The target is a DUF1653 domain-containing protein from Eubacteriales, possibly one domain of it: MRNGVYAVYKGKEYEAGRSVESNVIVLRSYNPNDVSKGFSLYKGIVYVKRVQRSELEEVYRISTFADYKGIKLRAMKEDRGKILLVGIVGDYRIFESLGMKMVDKGVYEKWVDKSDVTAIYEEKEPL

The starting minibinder is: SIRRLLRYLEDDQISTIIEFMMNGAFNEAQEKFVLKILSGGISEELTPEEEIILESIMDKIGI

Predicted starting complex, target first:
């Protein structure tokens, strides 16, 4: 499941993060072919490249949601046919009626079978 | 804000953590923990010490 910030650089989408330097974006890739675009392998684990915001065609946030028993919830993880649903800041009575458990103040979660979810979809917010 | 959701690292938070580590922002314990996350070696249950380390990392990057 995708939840985070992404950027389009030279026609390809990458996971994107903030840098210690203002106006610098760090791109992350797991494709060794991206070395040809100036990505460098870090710690044998991940390819990274620091770019200026102006080099990016697009930057956006992706949030994944699921419809569960008529309620729209954040979908944070998928593992072995189950989805982790999260409810934040809302009517706790709704979350409790769904069998969700409070794991932090105002934060409810539940692992559900993927077959019990009626829709899974991404929302894209340009940044 | 989802700042209180430390257990749900988003893709941009992972990328930001890697960048801060590359710039020398973390001490040895923090670096070891980040490398463990990236290698898939962290269970869903963190020890109290690991929770403190994760909180310190998230505070450093402004989460």
């Amino acid at each position: 499941m995708r939840n985070g910030v992404y950027a389009v650089y030279k026609g390809k989408e990458y996971e994107a993060g903030r840098s210690v330097e203002s106006n610098v974006i760090v791109l992350r890739s797991y494709n060794p072919n991206d070395v040809s675009k100036g990505f460098s392998l870090y710690k044998g684990i991940v390819y990274v490249k620091r770019v200026q915001r102006s080099e990016l065609e697009e930057v956006y946030r992706i949030s994944t949601f699921a419809d569960y028993k008529g309620i729209k919830l954040r979908a944070m993880k998928e593992d072995r046919g189950k989805i982790l649903l999260v409810g934040i800041v809302g009517d706790y009575r709704i979350f409790e009626s769904l069998g969700m458990k409070m794991v932090d103040k105002g934060v409810y979660e539940k692992w559900v079978d993927k077959s019990d979810v009626t829709a899974i979809y991404e929302e894209k917010e340009p940044l | 804000s989802i700042r209180r959701l430390l257990r749900y690292l988003e893709d941009d938070q992972i990328s930001t953590i890697i960048e801060f580590m590359m710039n020398g922002a973390f001490n040895e314990a923090q670096e070891k923990f980040v490398l463990k996350i990236l290698s898939g070696g962290i269970s869903e249950e963190l020890t109290p010490e690991e929770e403190i380390i994760l909180e310190s990392i998230m505070d450093k990057i402004g989460i």

The site is mostly β-strand. The binder's first helix lies across it, running from target N3 and Y6 past R28 toward V20, Y42 and R50, while the preceding loop reaches target R61, R74 and M76. All structures and binding outcomes here come from prediction rather than experiment. Each design is compared with the template, the best design so far.

## Design 1: positions 11 and 20

D11->H with F20->N is predicted to hurt binding badly, and no reliable complex emerges. In the template, binder D11 hydrogen-bonds to target N3 and Y6 and forms a salt bridge with R28, while binder F20 rests against target V20. Histidine removes the negative charge and asparagine removes a hydrophobic surface, so either could be responsible.

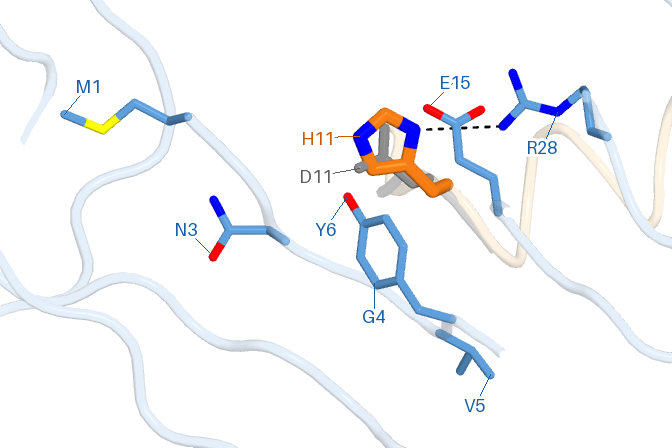
D11->H near target N3, Y6, E15 and R28, with the old side chain gray, the new one orange and target residues blue. In every panel, a dashed line is a polar contact in that particular model; a bond that most other predictions lack is treated as absent in the text.

## Design 2: position 20

F20->L is modelled as affinity-lowering. Leucine only grazes target V20, and target R18 loses its contacts with the side of binder T16 and the backbone of binder I61. A new salt bridge from binder E31 to target K43 does not compensate. The broader aromatic ring probably seats this end of the helix better.

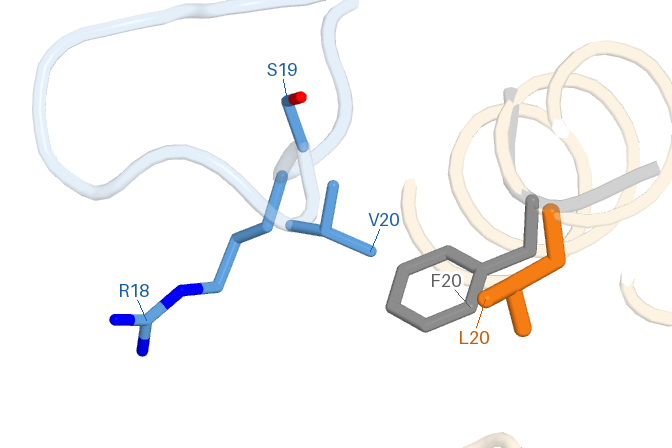
F20->L beside target R18, S19 and V20.

## Design 3: position 19

In silico, E19->P looks like a major downgrade, with no dependable binding pose. Binder E19 hydrogen-bonds to target S19, lies against V26 and pairs with the positive R50. Proline offers neither the charge nor that hydrogen bond, and it may also distort the helix.

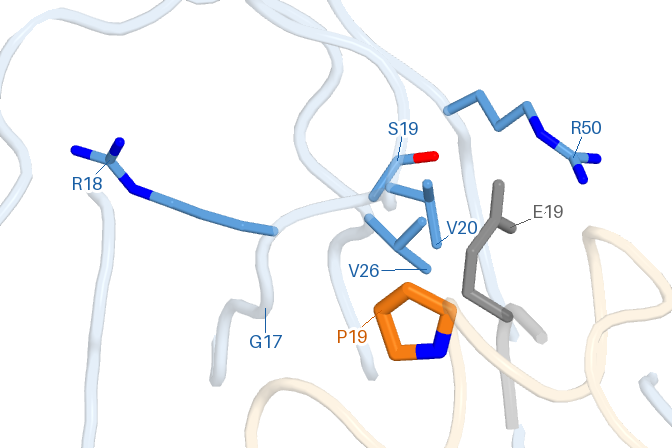
E19->P among target S19, V26 and R50.

## Design 4: positions 19 and 21

E19->D with M21->F seems not to matter for predicted binding, so the template stays. The shorter aspartate still engages target S19 and R50, and adds a hydrogen bond to the backbone of V20. Binder F21 touches target K43 as well as Y42, but binder I18 loses contact with that tyrosine. Keeping an acid at 19 appears to preserve the essential chemistry.

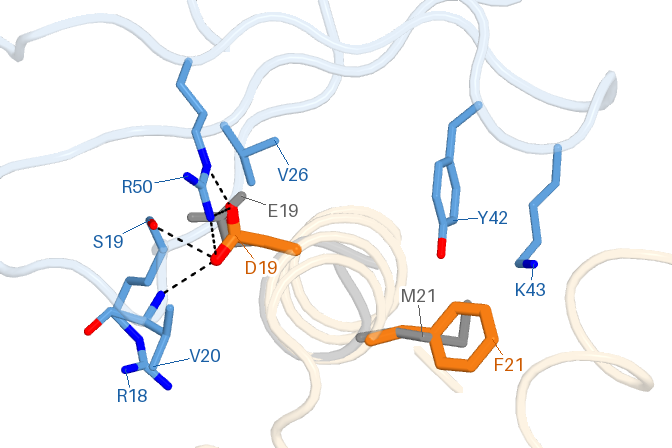
E19->D and M21->F with target S19, V20, Y42, K43 and R50.

## Design 5: position 39

S39->P is computed to be affinity-preserving and is not kept. Binder S39, in the second helix, only brushes target I45, and proline brushes target Y30 instead. This peripheral position probably has little to lose.

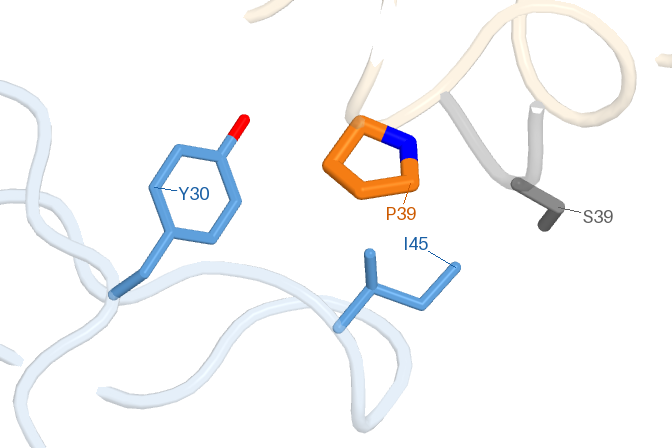
S39->P near target Y30 and I45, with the old binder laid onto the new pose.

## Design 6: positions 15 and 43

S15->T with S43->N looks like an upgrade in silico, and the design becomes the template. Binder T15 keeps serine's hydrogen bond to target R28 and, with its extra methyl group, also nestles against A16, G17, V26 and R28. Binder N43 makes only glancing contact with target K77, where serine had no consistent partner. The contacts point toward threonine, but the two changes are not tested apart.

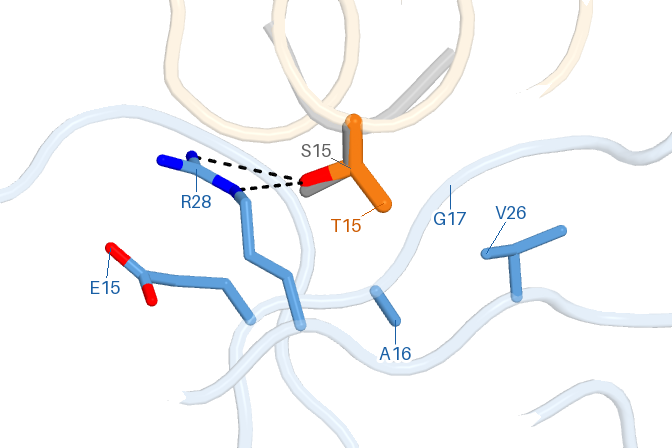
S15->T against target A16, G17, V26 and R28.

## Design 7: positions 8 and 11

Y8->V with D11->L seems to hurt predicted binding. Binder Y8 covers target M76, L84 and V86 and hydrogen-bonds to E109, whereas the small valine reaches only M76. Binder L11 gives up aspartate's hydrogen bonds to target N3, Y6 and R28 and finds no lasting partner. Both losses may contribute.

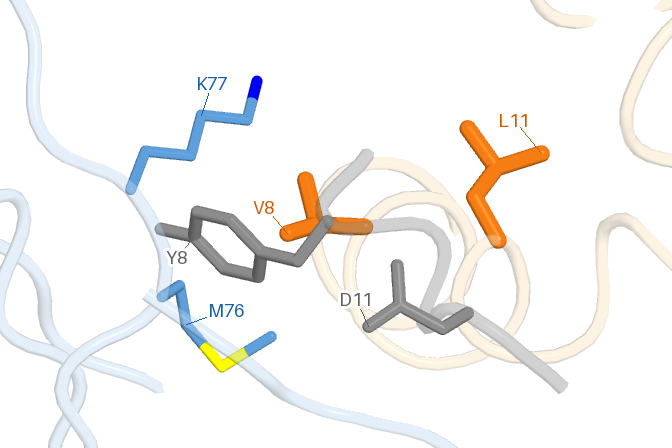
Y8->V and D11->L with target M76 and K77, the old binder laid onto the new pose.

## Design 8: positions 19 and 42

E19->K with I42->W is predicted to be strongly affinity-lowering and yields no trustworthy complex. Lysine would put a positive charge where binder E19 pairs with target R50, a likely source of repulsion. Binder I42 only skims target K77, but a bulky tryptophan could cause trouble of its own.

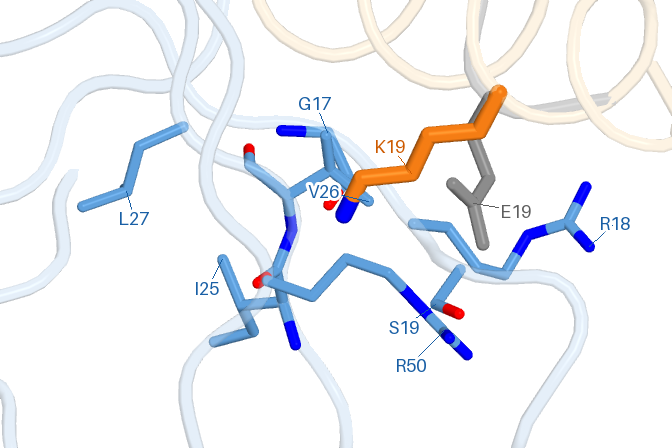
E19->K near target S19, V26 and R50, with the variant laid onto the earlier design's pose.

## Design 9: positions 21 and 42

M21->F with I42->Y looks like a downgrade in the model. Binder F21 again touches target Y42 and K43, while the new tyrosine makes no persistent contact. Binder I2 gains target D104 and V107, but binder Y8 slips off target M76 and L84. M21->F was part of a neutral pair in design 4, which casts suspicion on the tyrosine without isolating it.

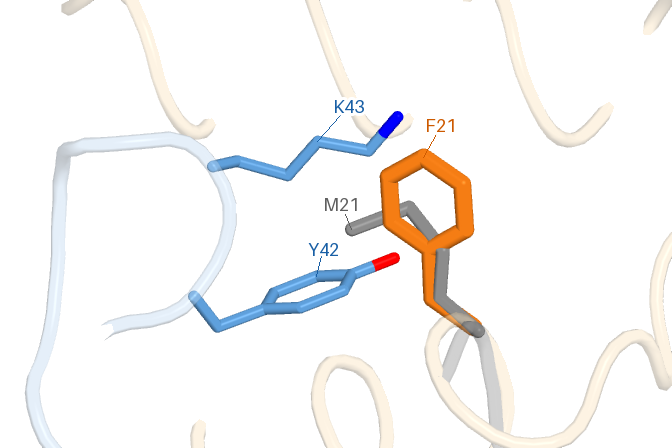
M21->F beside target Y42 and K43.

## Design 10: positions 15 and 42

T15->A with I42->T is expected to hurt binding severely. Binder A15 cannot hydrogen-bond to target R28 and hardly reaches A16, G17 or V26, so it probably leaves threonine's niche underfilled. Binder T42 gains a hydrogen bond to target K77, but the pair still fares poorly.

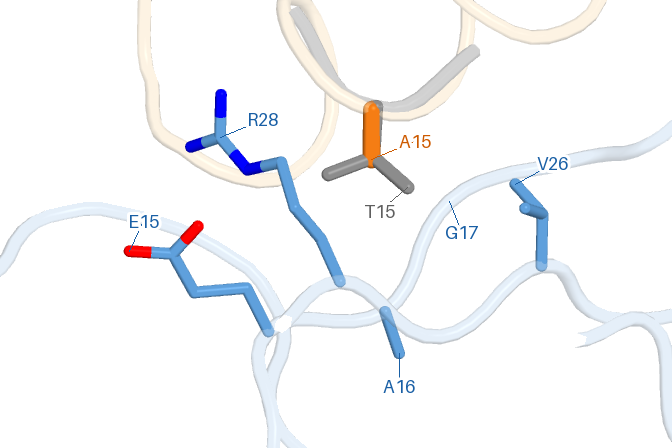
T15->A facing target A16, G17, V26 and R28.

## Design 11: position 42

I42->T alone is modelled as affinity-enhancing and joins the template. This implicates T15->A in the previous design's loss.

Binder T42, like isoleucine, only skims target K77. Farther away, binder I2 engages target D104 and V107, and binder R7 meets target L84 as binder Y8 leaves M76 and L84. Similar shifts appeared in the weaker design 9, so the contacts do not readily explain the gain. A small polar residue may simply suit this loop.

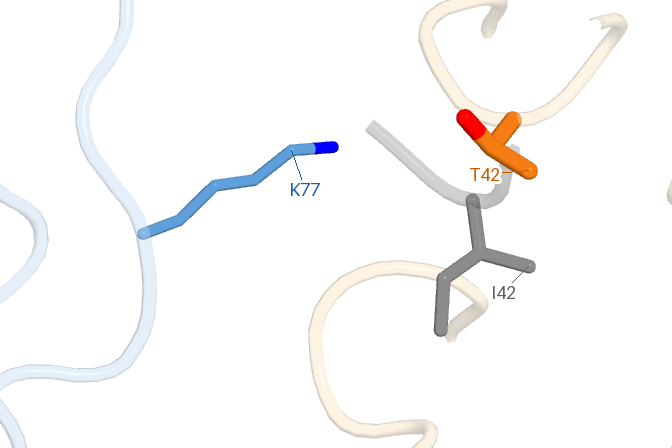
I42->T near target K77.

## Design 12: position 10

E10->N looks like a steep downgrade in silico, leaving no convincing pose. Binder E10 sits against target N3 and forms salt bridges with R61 and R74. Asparagine is shorter and neutral, so this pair of arginines probably needs an acid that can reach it.

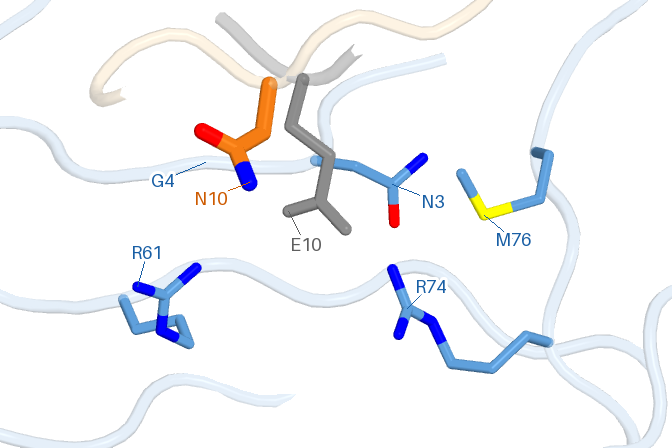
E10->N near target N3, R61 and R74, with the variant laid onto the earlier design's pose.

## Design 13: position 11

D11->F seems to hurt predicted binding greatly. Phenylalanine makes only faint contact with target N3 and R28, and aspartate's hydrogen bonds to N3, Y6 and R28 disappear. Contacts along the binder's opening loop also rearrange. Because this change comes alone, it is good evidence that a large hydrophobic group fits this polar spot poorly.

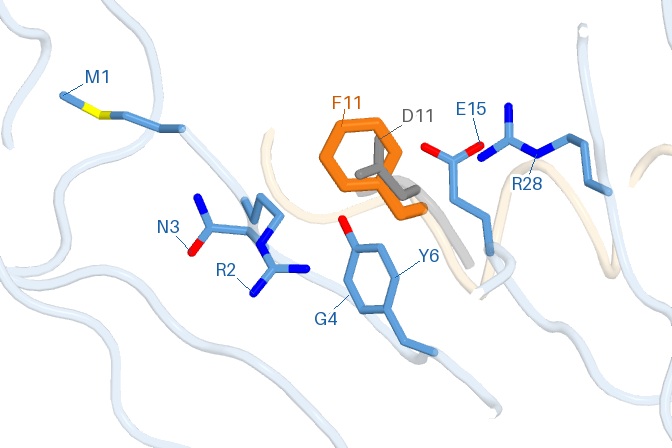
D11->F among target N3, Y6, E15 and R28.

## Design 14: positions 11 and 20

D11->N with F20->Y is computed to be affinity-lowering. Binder N11 keeps the backbone-mediated hydrogen bonds with target N3 and R28, but trades the bond to Y6 for one to the backbone of V5. Binder Y20 stays against target V20 and adds a hydrogen bond to R18, while binder I2 and R7 lose contacts.

Asparagine removes the like charge beside target E15, yet the pair brings no net benefit. Neither change can be singled out.

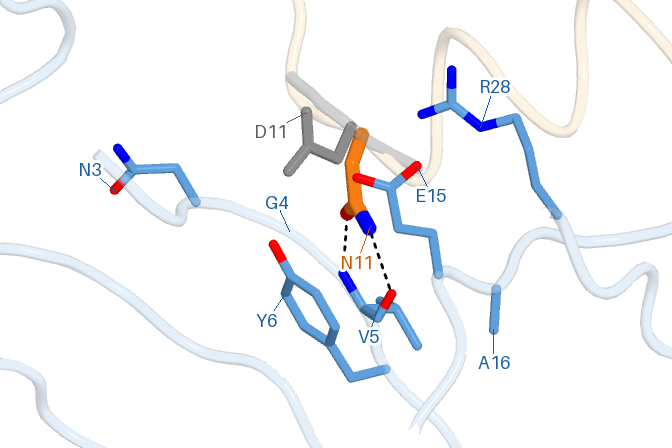
D11->N near target N3, V5, Y6, E15 and R28.

## Design 15: positions 12 and 22

D12->F with M22->R looks like a large downgrade in the model, and the binder moves on the target. Binder D12 lies against target G4 and V5 and pairs with R61, whereas phenylalanine ends up by M76 and V86. Binder R22 abandons methionine's contacts with target Y42 and V48. Losing a salt bridge and losing hydrophobic packing are both plausible causes.

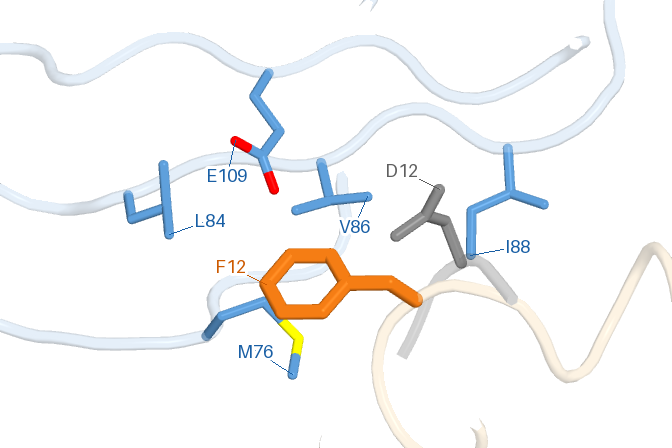
D12->F near target M76 and V86, with the old binder laid onto the new pose.

## Design 16: position 15

T15->K is predicted to hurt binding badly. Lysine forms a salt bridge with target E15 and a hydrogen bond to Y6, but it leaves A16, G17 and V26, and the binder is displaced. Together with the alanine result, this suggests a snug niche that needs a compact side chain able to hydrogen-bond to target R28.

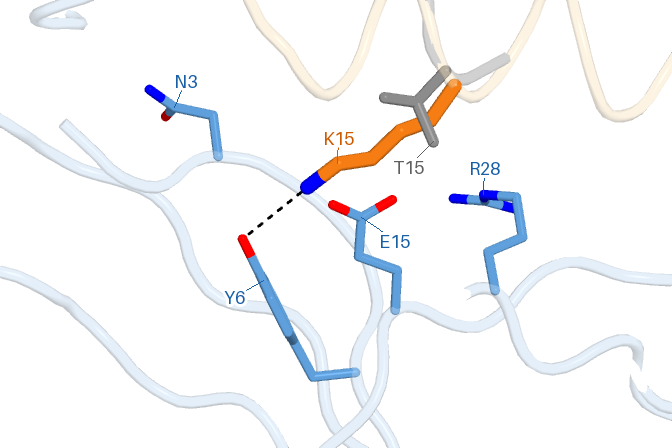
T15->K near target Y6, E15 and R28, with the old binder laid onto the new pose.

## Design 17: positions 2 and 22

I2->N with M22->L is modelled as strongly affinity-lowering. Binder N2 lets go of target D104 and V107, while binder L22 keeps target Y42 but loses V48. Methionine's longer, flexible chain may span these residues better, although the loss cannot be assigned to either change alone.

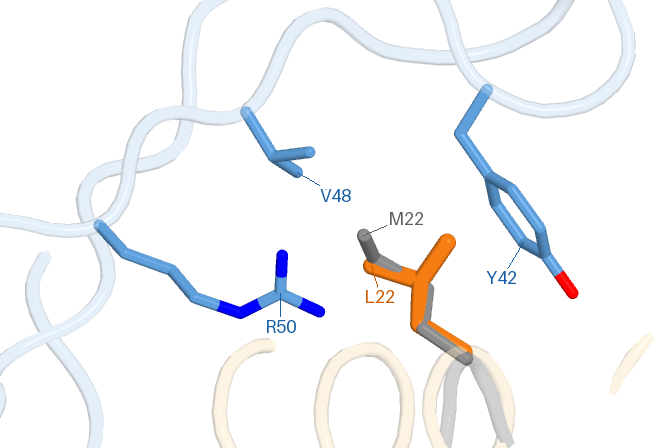
M22->L near target Y42, V48 and R50.

## The resulting binder

The best design is design 11, which carries S15->T, I42->T and S43->N: SIRRLLRYLEDDQITTIIEFMMNGAFNEAQEKFVLKILSGGTNEELTPEEEIILESIMDKIGI

It is predicted to bind far better than the starting design, with a confidently modelled interface.

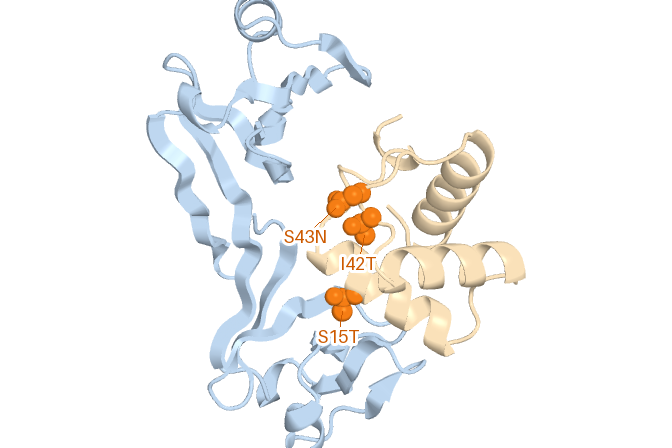
The whole final complex, with the target pale blue, the binder pale orange and the side chains that differ from the start as orange spheres.

## What this target wants

The predictions favor acids facing the target's arginines: binder E10 at R61 and R74, and glutamate or aspartate at binder position 19 for R50. They also favor keeping binder D11 in its hydrogen-bond network with target N3, Y6 and R28, and threonine at binder position 15 between target V26 and R28.

Around this polar core, they favor aromatic binder F20 against target V20 and a small polar threonine at binder position 42. Binder I2, Y8, D12 and M22 also look worth keeping, though they were changed only in pairs. Binder position 39 appears tolerant.

The models argue against removing the charge at binder position 10, placing proline or lysine at 19, putting hydrophobic bulk at 11, or using alanine or lysine at 15. New contacts elsewhere are not predicted to make up for losing this core.